Interviewer: The target is an alpha/beta fold hydrolase from Actinomycetes, with this sequence: MDASVEAFLTLGAGPHRHLKDVDPDVVDRLRRMATTTMSKHTAGEPDHVVPVRDTWERVGRIGVPVLAINGAADSPDHLAMAERLAGAVPRGRSMLIDGTAHYPNMERPDLFTKALEHFLHTL

The minibinder starts as: DKDKDKDQVAVLTYDGKADRPVFSAYEITKEQAEKGDEPEPIPADVVLDDLPPSAALVVGPMSPPDDDPDGGIPPAAMDVLDQVADVLRRR

A model of the two together, with the target as the first chain:
């Protein structure tokens, strides 16, 4: 097993769960996604992510409603970043989905979709 | 105005390992969702400075990974965007 793939799966479980506590279908999905991405990755390929300077100051200028959604079992560092980000945005909100970690949209698609529908309805 | 907030959603992801957020951002409209068009990556500068009238969903870091070697949308981000598209189509 590729150690990089196992690191991805560990993120999926979060620091408060074991991988066996995650729905096996979700684990299989994460494994396939990680394996496919790793097999395509080569040195020197373009990175479409462009670092933006002065990010924290610029986040404060986002004028649209923002919802941050995280799994309640995600790492404390990821939850803290999400909370800070939502707090820095003038119309920012955050929420947690219980029983999920790094991929709440995969573990509880029903709750993720419901939260999204509510967010868009209240704009 | 025909461009209502709830007809357009930006999805933002970020690198949770950086000492500051490094955004990847993607946009999908209700029209694109209904036609089956793929969402578009947007420059983070546009998202941070020039994002009206839309709503934004921030999901946590797309680890692993938020990169696609073909320059497309990472699978984990596409998964979220598919769910957003489904919601937009139902509105």
């Amino acid at each position: 097993m590729d150690a990089s793939v196992e690191a991805f799966l560990t993120l999926g479980a979060g620091p408060h769960r074991h991988l066996k506590d995650v729905d096996p279908d979700v684990v299989d999905r994460l494994r396939r996604m990680a394996t496919t991405t790793m097999s395509k990755h080569t040195a020197g390929e373009p990175d479409h992510v462009v670092p933006v300077r002065d990010t924290w100051e610029r986040v404060g200028r986002i004028g649209v409603p923002v919802l941050a959604i995280n799994g309640a079992a995600d790492s404390p560092d990821h939850l803290a970043m999400a909370e800070r980000l939502a707090g820095a945005v003038p119309r920012g909100r955050s929420m947690l989905i219980d029983g999920t970690a790094h991929y709440p949209n995969m573990e509880r698609p029903d709750l993720f979709t419901k939260a999204l529908e509510h967010f868009l309805h209240t704009l | 105005d025909k461009d209502k907030d709830k007809d357009q959603v930006a999805v933002l992801t970020y690198d949770g390992k950086a000492d500051r957020p490094v955004f990847s951002a993607y946009e999908i409209t209700k029209e694109q969702a209904e036609k089956g068009d793929e969402p578009e990556p947007i420059p983070a500068d546009v998202v941070l400075d020039d994002l009206p009238p839309s709503a934004a969903l921030v999901v946590g870091p797309m680890s692993p990974p938020d990169d696609d070697p073909d320059g497309g949308i990472p699978p984990a981000a596409m998964d979220v965007l598919d769910q957003v598209a489904d919601v937009l189509r139902r509105r």

Designer: All structures and binding changes here are computed, not measured, and reflect how a structure prediction model judges each variant's interface.

Interviewer: What does L48M do? The binder's helical L48 rests against target V52, R58 and V59.

Designer: It is predicted to be neutral, so the baseline stays. Methionine keeps target R58 and V59 but lets go of V52. One flexible hydrophobic side chain can probably stand in for another here.

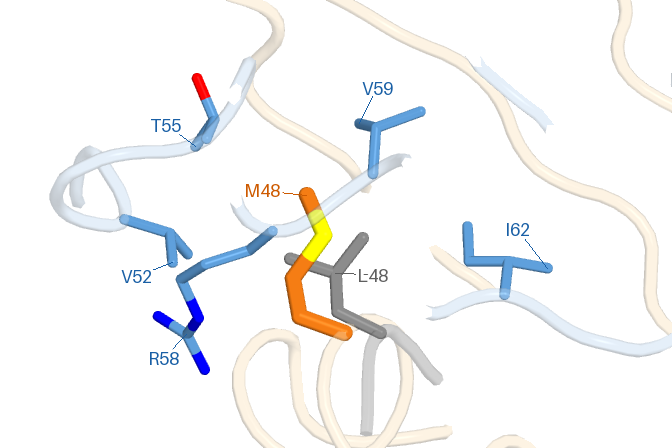
L48M beside target V52, R58 and V59, with the old side chain gray, the new one orange and target residues blue. Throughout, dashed lines are the polar contacts of just the one model drawn; the text follows the consensus of the predictions, so the two can differ.

Interviewer: And Q8I/S63D/P64A/P65A? Binder P64 lies against target F8 and S63 grazes Y103, while Q8 and P65 have no lasting partner.

Designer: Computed binding holds about level, and the baseline is unchanged. A64 gives up target F8, D63 only brushes L11, H102 and Y103, and the other new residues stay unengaged. This stretch of binder loop seems tolerant.

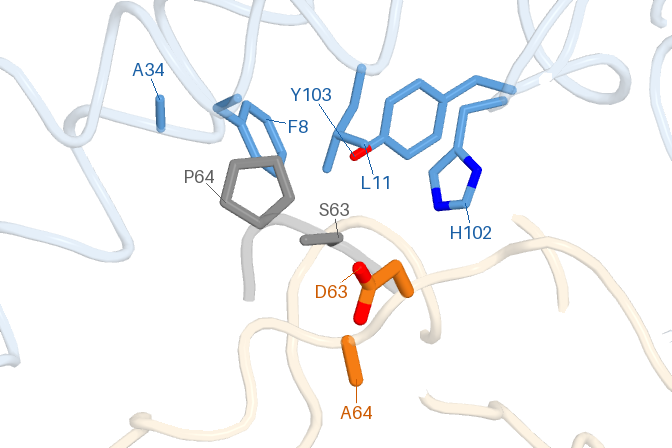
S63D and P64A near target F8, L11, H102 and Y103.

Interviewer: Next is Y26W/A44L/L51V/V84R. Binder L51 contacts target V64, V84 contacts L116, A44 skims V52, and Y26 is free.

Designer: The variant is far less likely to bind, by the model, and is dropped. No reliable pose emerges, so there are no contacts to read. A charged arginine facing hydrophobic target L116 is one suspect, but the swaps can't be separated.

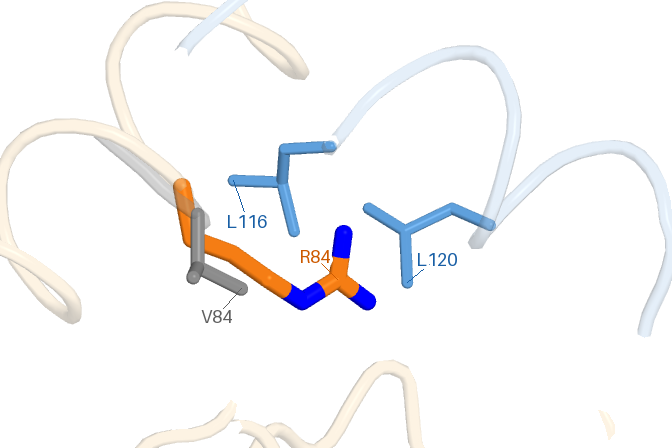
V84R with target L116 and L120.

Interviewer: What about V22K/D45E/V84E/R91D? Binder V22 touches target P51, D45 forms a salt bridge with R58, V84 meets L116, and R91 meets L120.

Designer: Computed binding falls steeply, again without a trustworthy pose, and the starting design stays. D45E preserves its charge, whereas V22K and V84E put charges onto nonpolar contacts. That may be the trouble, though nothing isolates it.

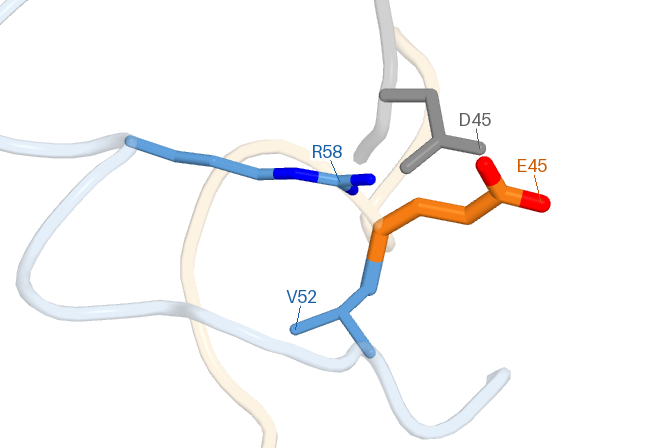
D45E with target V52 and R58.

Interviewer: Now F23L/P65A/D67F/D79E. Binder F23 lies on target T55, V59 and L85, and P65 is free. D67 sits near the like-charged target D47, while D79 pairs with R29 and touches N105 and M106.

Designer: This is predicted to be beneficial and becomes the baseline. F67 settles against target H41, H48 and V49, A65 reaches F8, L23 moves to V52, and E79 keeps only the R29 salt bridge. Trading a repulsive charge for aromatic packing is a plausible reason, but the gain belongs to the whole set.

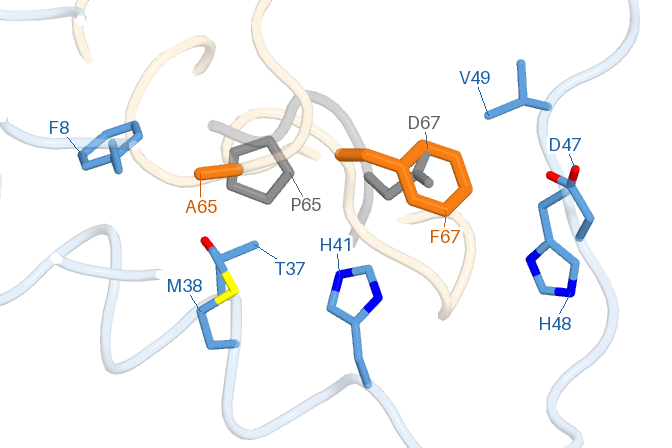
D67F and P65A among target F8, H41, D47, H48 and V49.

Interviewer: How does L57F/F67W/E79K fare? Binder strand residue L57 makes backbone hydrogen bonds to target P65 and L67 and touches V66. F67 and E79 have the contacts you just described.

Designer: Computed binding goes down, so it isn't kept. F57 loses the backbone pairing, W67 retains only target V49, and K79, though touching M106, puts a positive charge beside R29. Both the disturbed strand and the reversed charge could contribute.

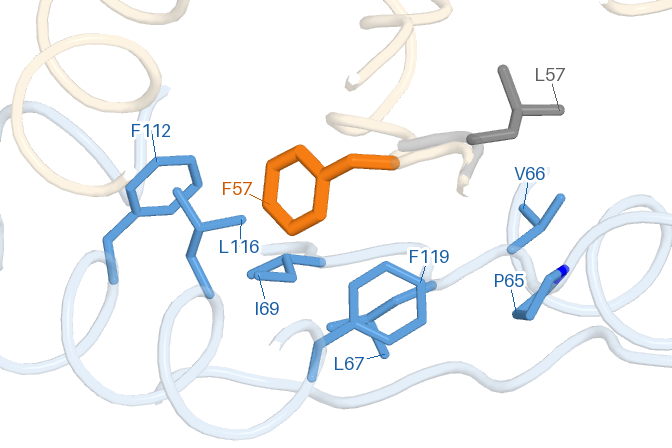
L57F with target P65, V66, L67, I69 and F119.

Interviewer: Then D15Q/L23M/P53H/R91H? Binder D15 grazes target H78 and M81, L23 touches V52, and P53 skims V64. R91 rests on L120 and hydrogen-bonds to its backbone.

Designer: The model makes it less likely to bind, and the baseline stands. H91 merely brushes target H121, M23 shifts to T55, and Q15 and H53 hardly engage. Binder Y14 also loses target H78 and A82, so the cost may be spread out.

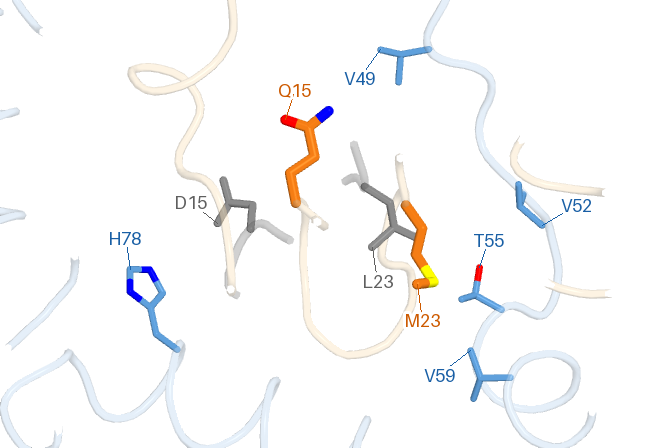
L23M and D15Q with target V49, V52, T55 and H78.

Interviewer: D86P changes a residue in the binder's last helix that has no regular contact with the target. What happens?

Designer: It is predicted to be deleterious and is set aside. Proline makes no contact either, but binder Y14, L23 and F67 each lose some packing. Proline cannot donate a helical backbone hydrogen bond, so it probably distorts a helix that presents other side chains to the target.

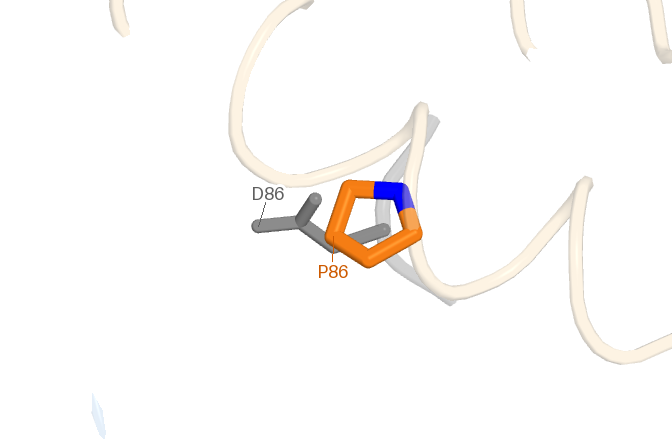
D86P, with no target residue close enough to be drawn.

Interviewer: And D19G, in a binder loop where the aspartate only brushes target W56?

Designer: Computed binding drops, leaving the baseline in place. G19 gains a backbone hydrogen bond to target W56, while binder Y14 loses A82. Those contacts don't clearly explain the result; glycine may make the loop too flexible.

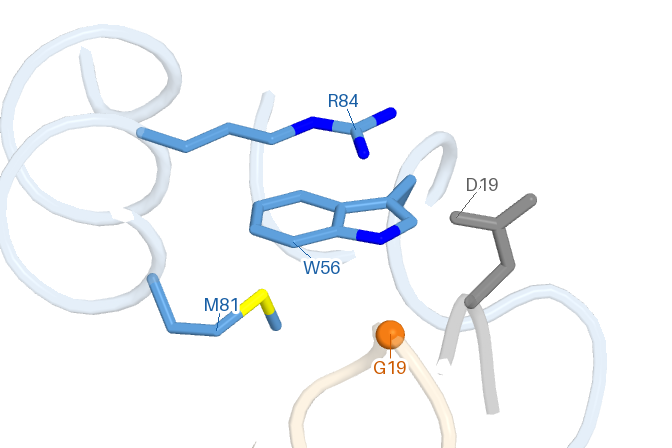
D19G near target W56, M81 and R84.

Interviewer: Consider A55R/A65L/P69D/Q83S. Binder A55 skims target V64 and P65, A65 touches F8, and P69 lies on K40, H41 and E45. Q83 hydrogen-bonds to N105 and contacts F112.

Designer: That combination is less likely to bind, by the model, and goes no further. S83 keeps target F112 but loses the N105 bonds, presumably being too short. D69 retains only H41, L65 moves to A7 and L11, and R55 adds nothing. The lost hydrogen bonds and packing may both matter.

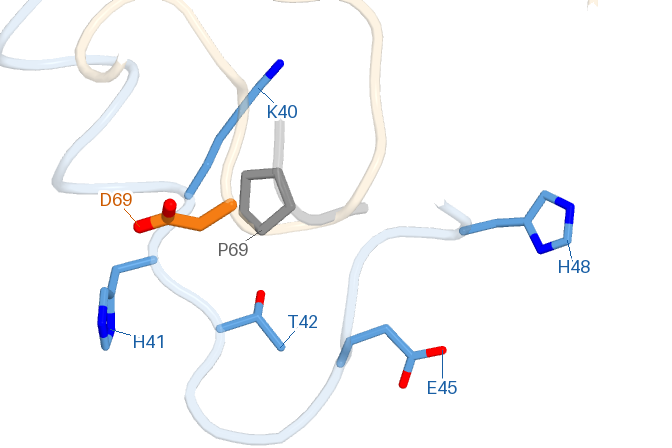
P69D with target K40, H41 and E45.

Interviewer: What of L48E/D66K/F67W/E79Q? Binder L48 contacts target R58 and V59, D66 hydrogen-bonds to Y103, F67 sits on H41, H48 and V49, and E79 pairs with R29.

Designer: The prediction is deleterious, so the baseline holds. The pose shifts, with W67 now against target F8, T37 and M38. E48 gains a salt bridge to R58, but binder D49 loses its own. K66 gives up target Y103, and Q79 trades R29 for M33. The new contacts apparently don't repay those losses.

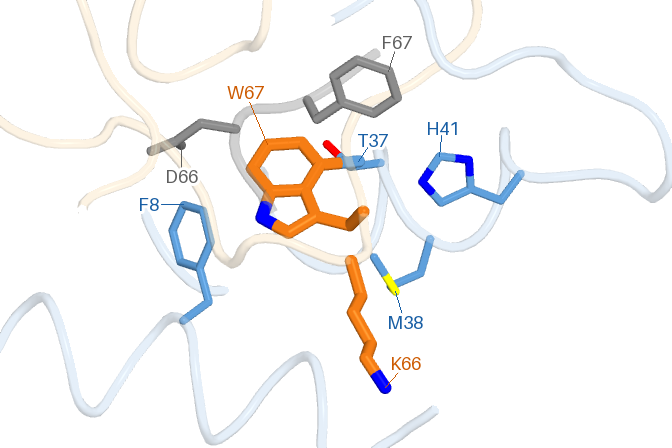
F67W and D66K with target F8, T37, M38 and H41, the old binder laid onto the new pose.

Interviewer: Next comes G60V, in the binder strand that pairs with the target. The glycine scarcely reaches target I69.

Designer: Computed binding goes up, and this is the new baseline. V60 packs against target F112. Elsewhere, binder D15 and D66 gain hydrogen bonds to target H78 and H102, and D68 reaches K40. Valine favors strands, so it likely steadies the backbone while filling hydrophobic space that glycine leaves empty.

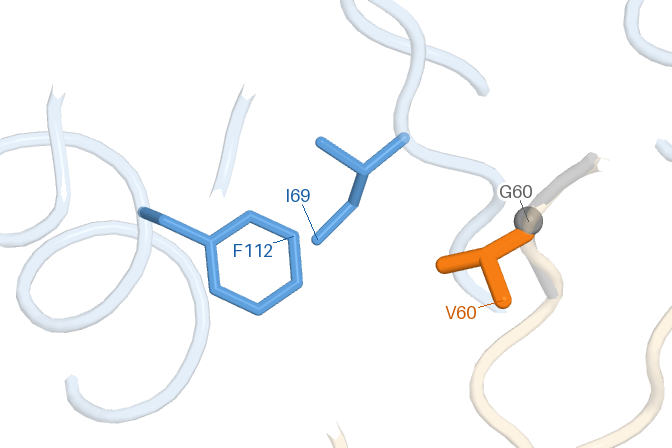
G60V with target I69 and F112.

Interviewer: And P69L/V84R/V87K? Binder P69 rests on target K40 and H41, V84 on L116, and V87 on L116, E117 and L120.

Designer: It is predicted to be deleterious and isn't carried forward. R84 only grazes target L120, K87 has no stable partner, and L69 relocates to F8 and M33. Every variant with a charge at binder position 84 fares worse, suggesting that this helix face needs nonpolar residues, although other swaps always come along.

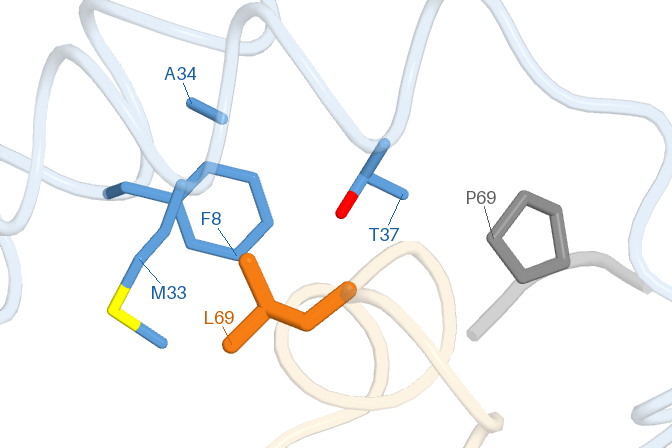
P69L with target F8, M33, A34 and T37, the old binder laid onto the new pose.

Interviewer: What about D1G/Q32M/P41V? None of these binder residues is in steady contact with the target.

Designer: The variant is more likely to bind, by the model, and takes over as the baseline. The new residues make no steady contact either, so the interface offers no explanation. An effect on the binder's own fold is possible.

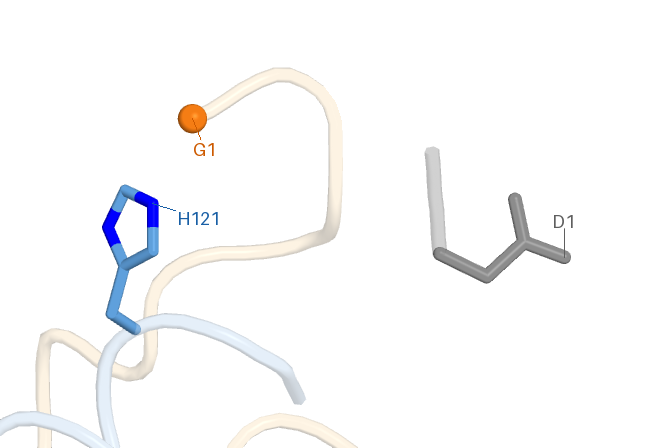
D1G with target H121, the old binder laid onto the new pose.

Interviewer: Now G1W/D49Q/P61S. Binder G1 is free, D49 forms a salt bridge with target R58, and P61 nestles against H78 and H102.

Designer: Computed binding goes down sharply, and the baseline stays. W1 finds no partner and Q49 loses the salt bridge. S61 keeps target H78 and hydrogen-bonds to N70 and D74, but its side chain no longer packs against H102. The missing charge or proline's lost rigidity could be responsible.

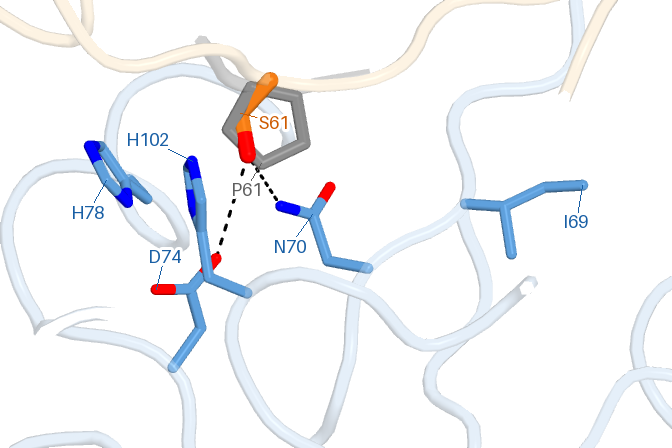
P61S with target N70, D74, H78 and H102.

Interviewer: L23F/A65P/E79D restores three starting residues. Binder L23 touches target V52, A65 skims F8 and L11, and E79 pairs with R29. What follows?

Designer: It is predicted to be neutral, so the baseline is retained. F23 returns to target T55 and L85, P65 meets F8, and D79 keeps R29 while adding M106. This hints that D67F drove the earlier gain, though the rest of the binder has changed since.

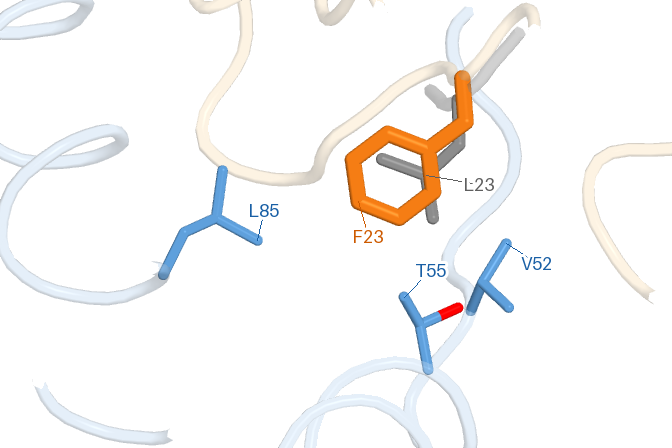
L23F with target V52, T55 and L85.

Interviewer: And P21M/L48T/Q83T/R90H? Binder P21 contacts target T55 and M81, and L48 contacts V52 and R58. Q83 bonds to N105 and touches F112, while R90 pairs with E117.

Designer: By the model it is less likely to bind, and it is discarded. T83 packs against target F112, T113 and L116 but loses N105, much as serine does, and H90 loses the salt bridge. M21 trades T55 for W56, and T48 trades V52 for I62. The extra packing seemingly can't replace the polar contacts.

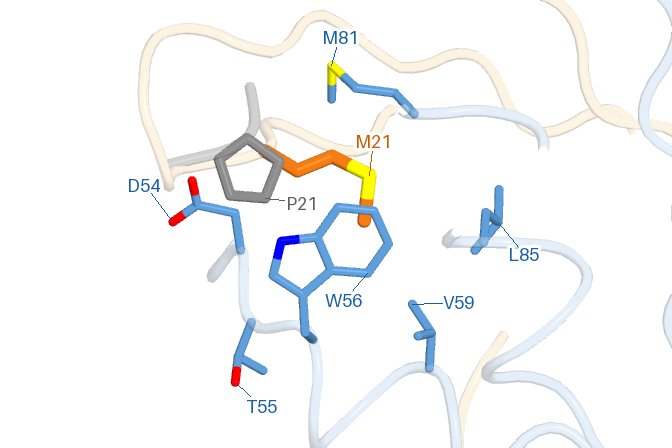
P21M with target T55, W56 and M81.

Interviewer: How about G1A/D49N/P61E? Binder G1 has no partner, D49 pairs with target R58, and P61 sits against H78 and H102.

Designer: This is predicted to be strongly deleterious and is not adopted. A1 stays free and N49 loses the salt bridge. E61 hydrogen-bonds to target N70 but leaves H102, while binder Y14 loses N70 and H78. Both variants replacing D49 and P61 suffer large computed drops, so at least one of those residues probably matters greatly.

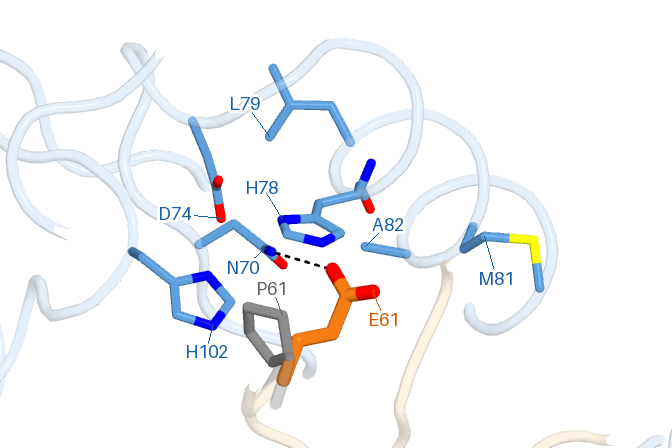
P61E with target N70, D74, H78 and H102.

Interviewer: Which design comes out best overall?

Designer: The one carrying F23L/P65A/D67F/D79E, G60V and D1G/Q32M/P41V. It has a confidently modelled interface and is predicted to be far more likely to bind than the start. Its sequence is: GKDKDKDQVAVLTYDGKADRPVLSAYEITKEMAEKGDEPEVIPADVVLDDLPPSAALVVVPMSPADFDPDGGIPPAAMEVLDQVADVLRRR

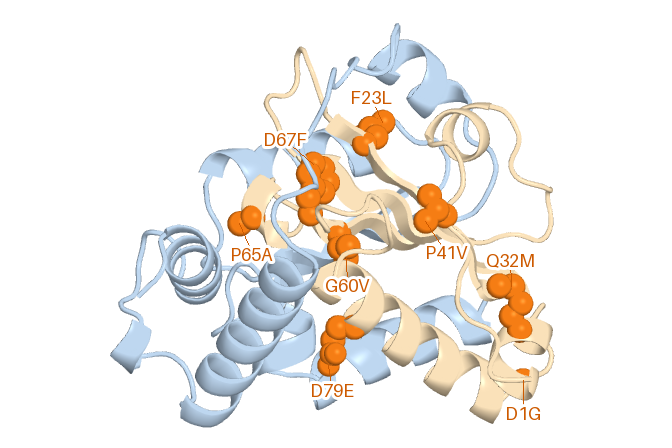
The whole final complex, with the target pale blue, the binder pale orange and side chains that differ from the start as orange spheres.

Interviewer: So what does this target want from a binder?

Designer: The predictions favor a hydrophobic strand at binder positions 57 to 60, pairing backbone to backbone along target P65, L67 and I69. Valine at 60, against target F112, is the only gain traced to a single swap. They also favor keeping P61 against target H78 and H102, with binder Y14 on H78, M81 and A82.

On the binder's last helix, they favor nonpolar V84 and V87 against target L116, and a glutamine at 83 that can reach N105. Around that core, charges should be complementary: binder D45 and D49 for target R58, either acid at 79 for R29, and R90 for E117.

Binder position 48 accepts leucine or methionine, and 23 leucine or phenylalanine. Phenylalanine seems preferable to aspartate at 67, although it has no steady contact in the final model.

The predictions argue against proline within the last helix and glycine at 19. With less certainty, since these swaps come in groups, they also disfavor charges at 84 and 87, bulkier rings at 57 and 67, a positive charge facing target R29, and replacing D49 and P61 together.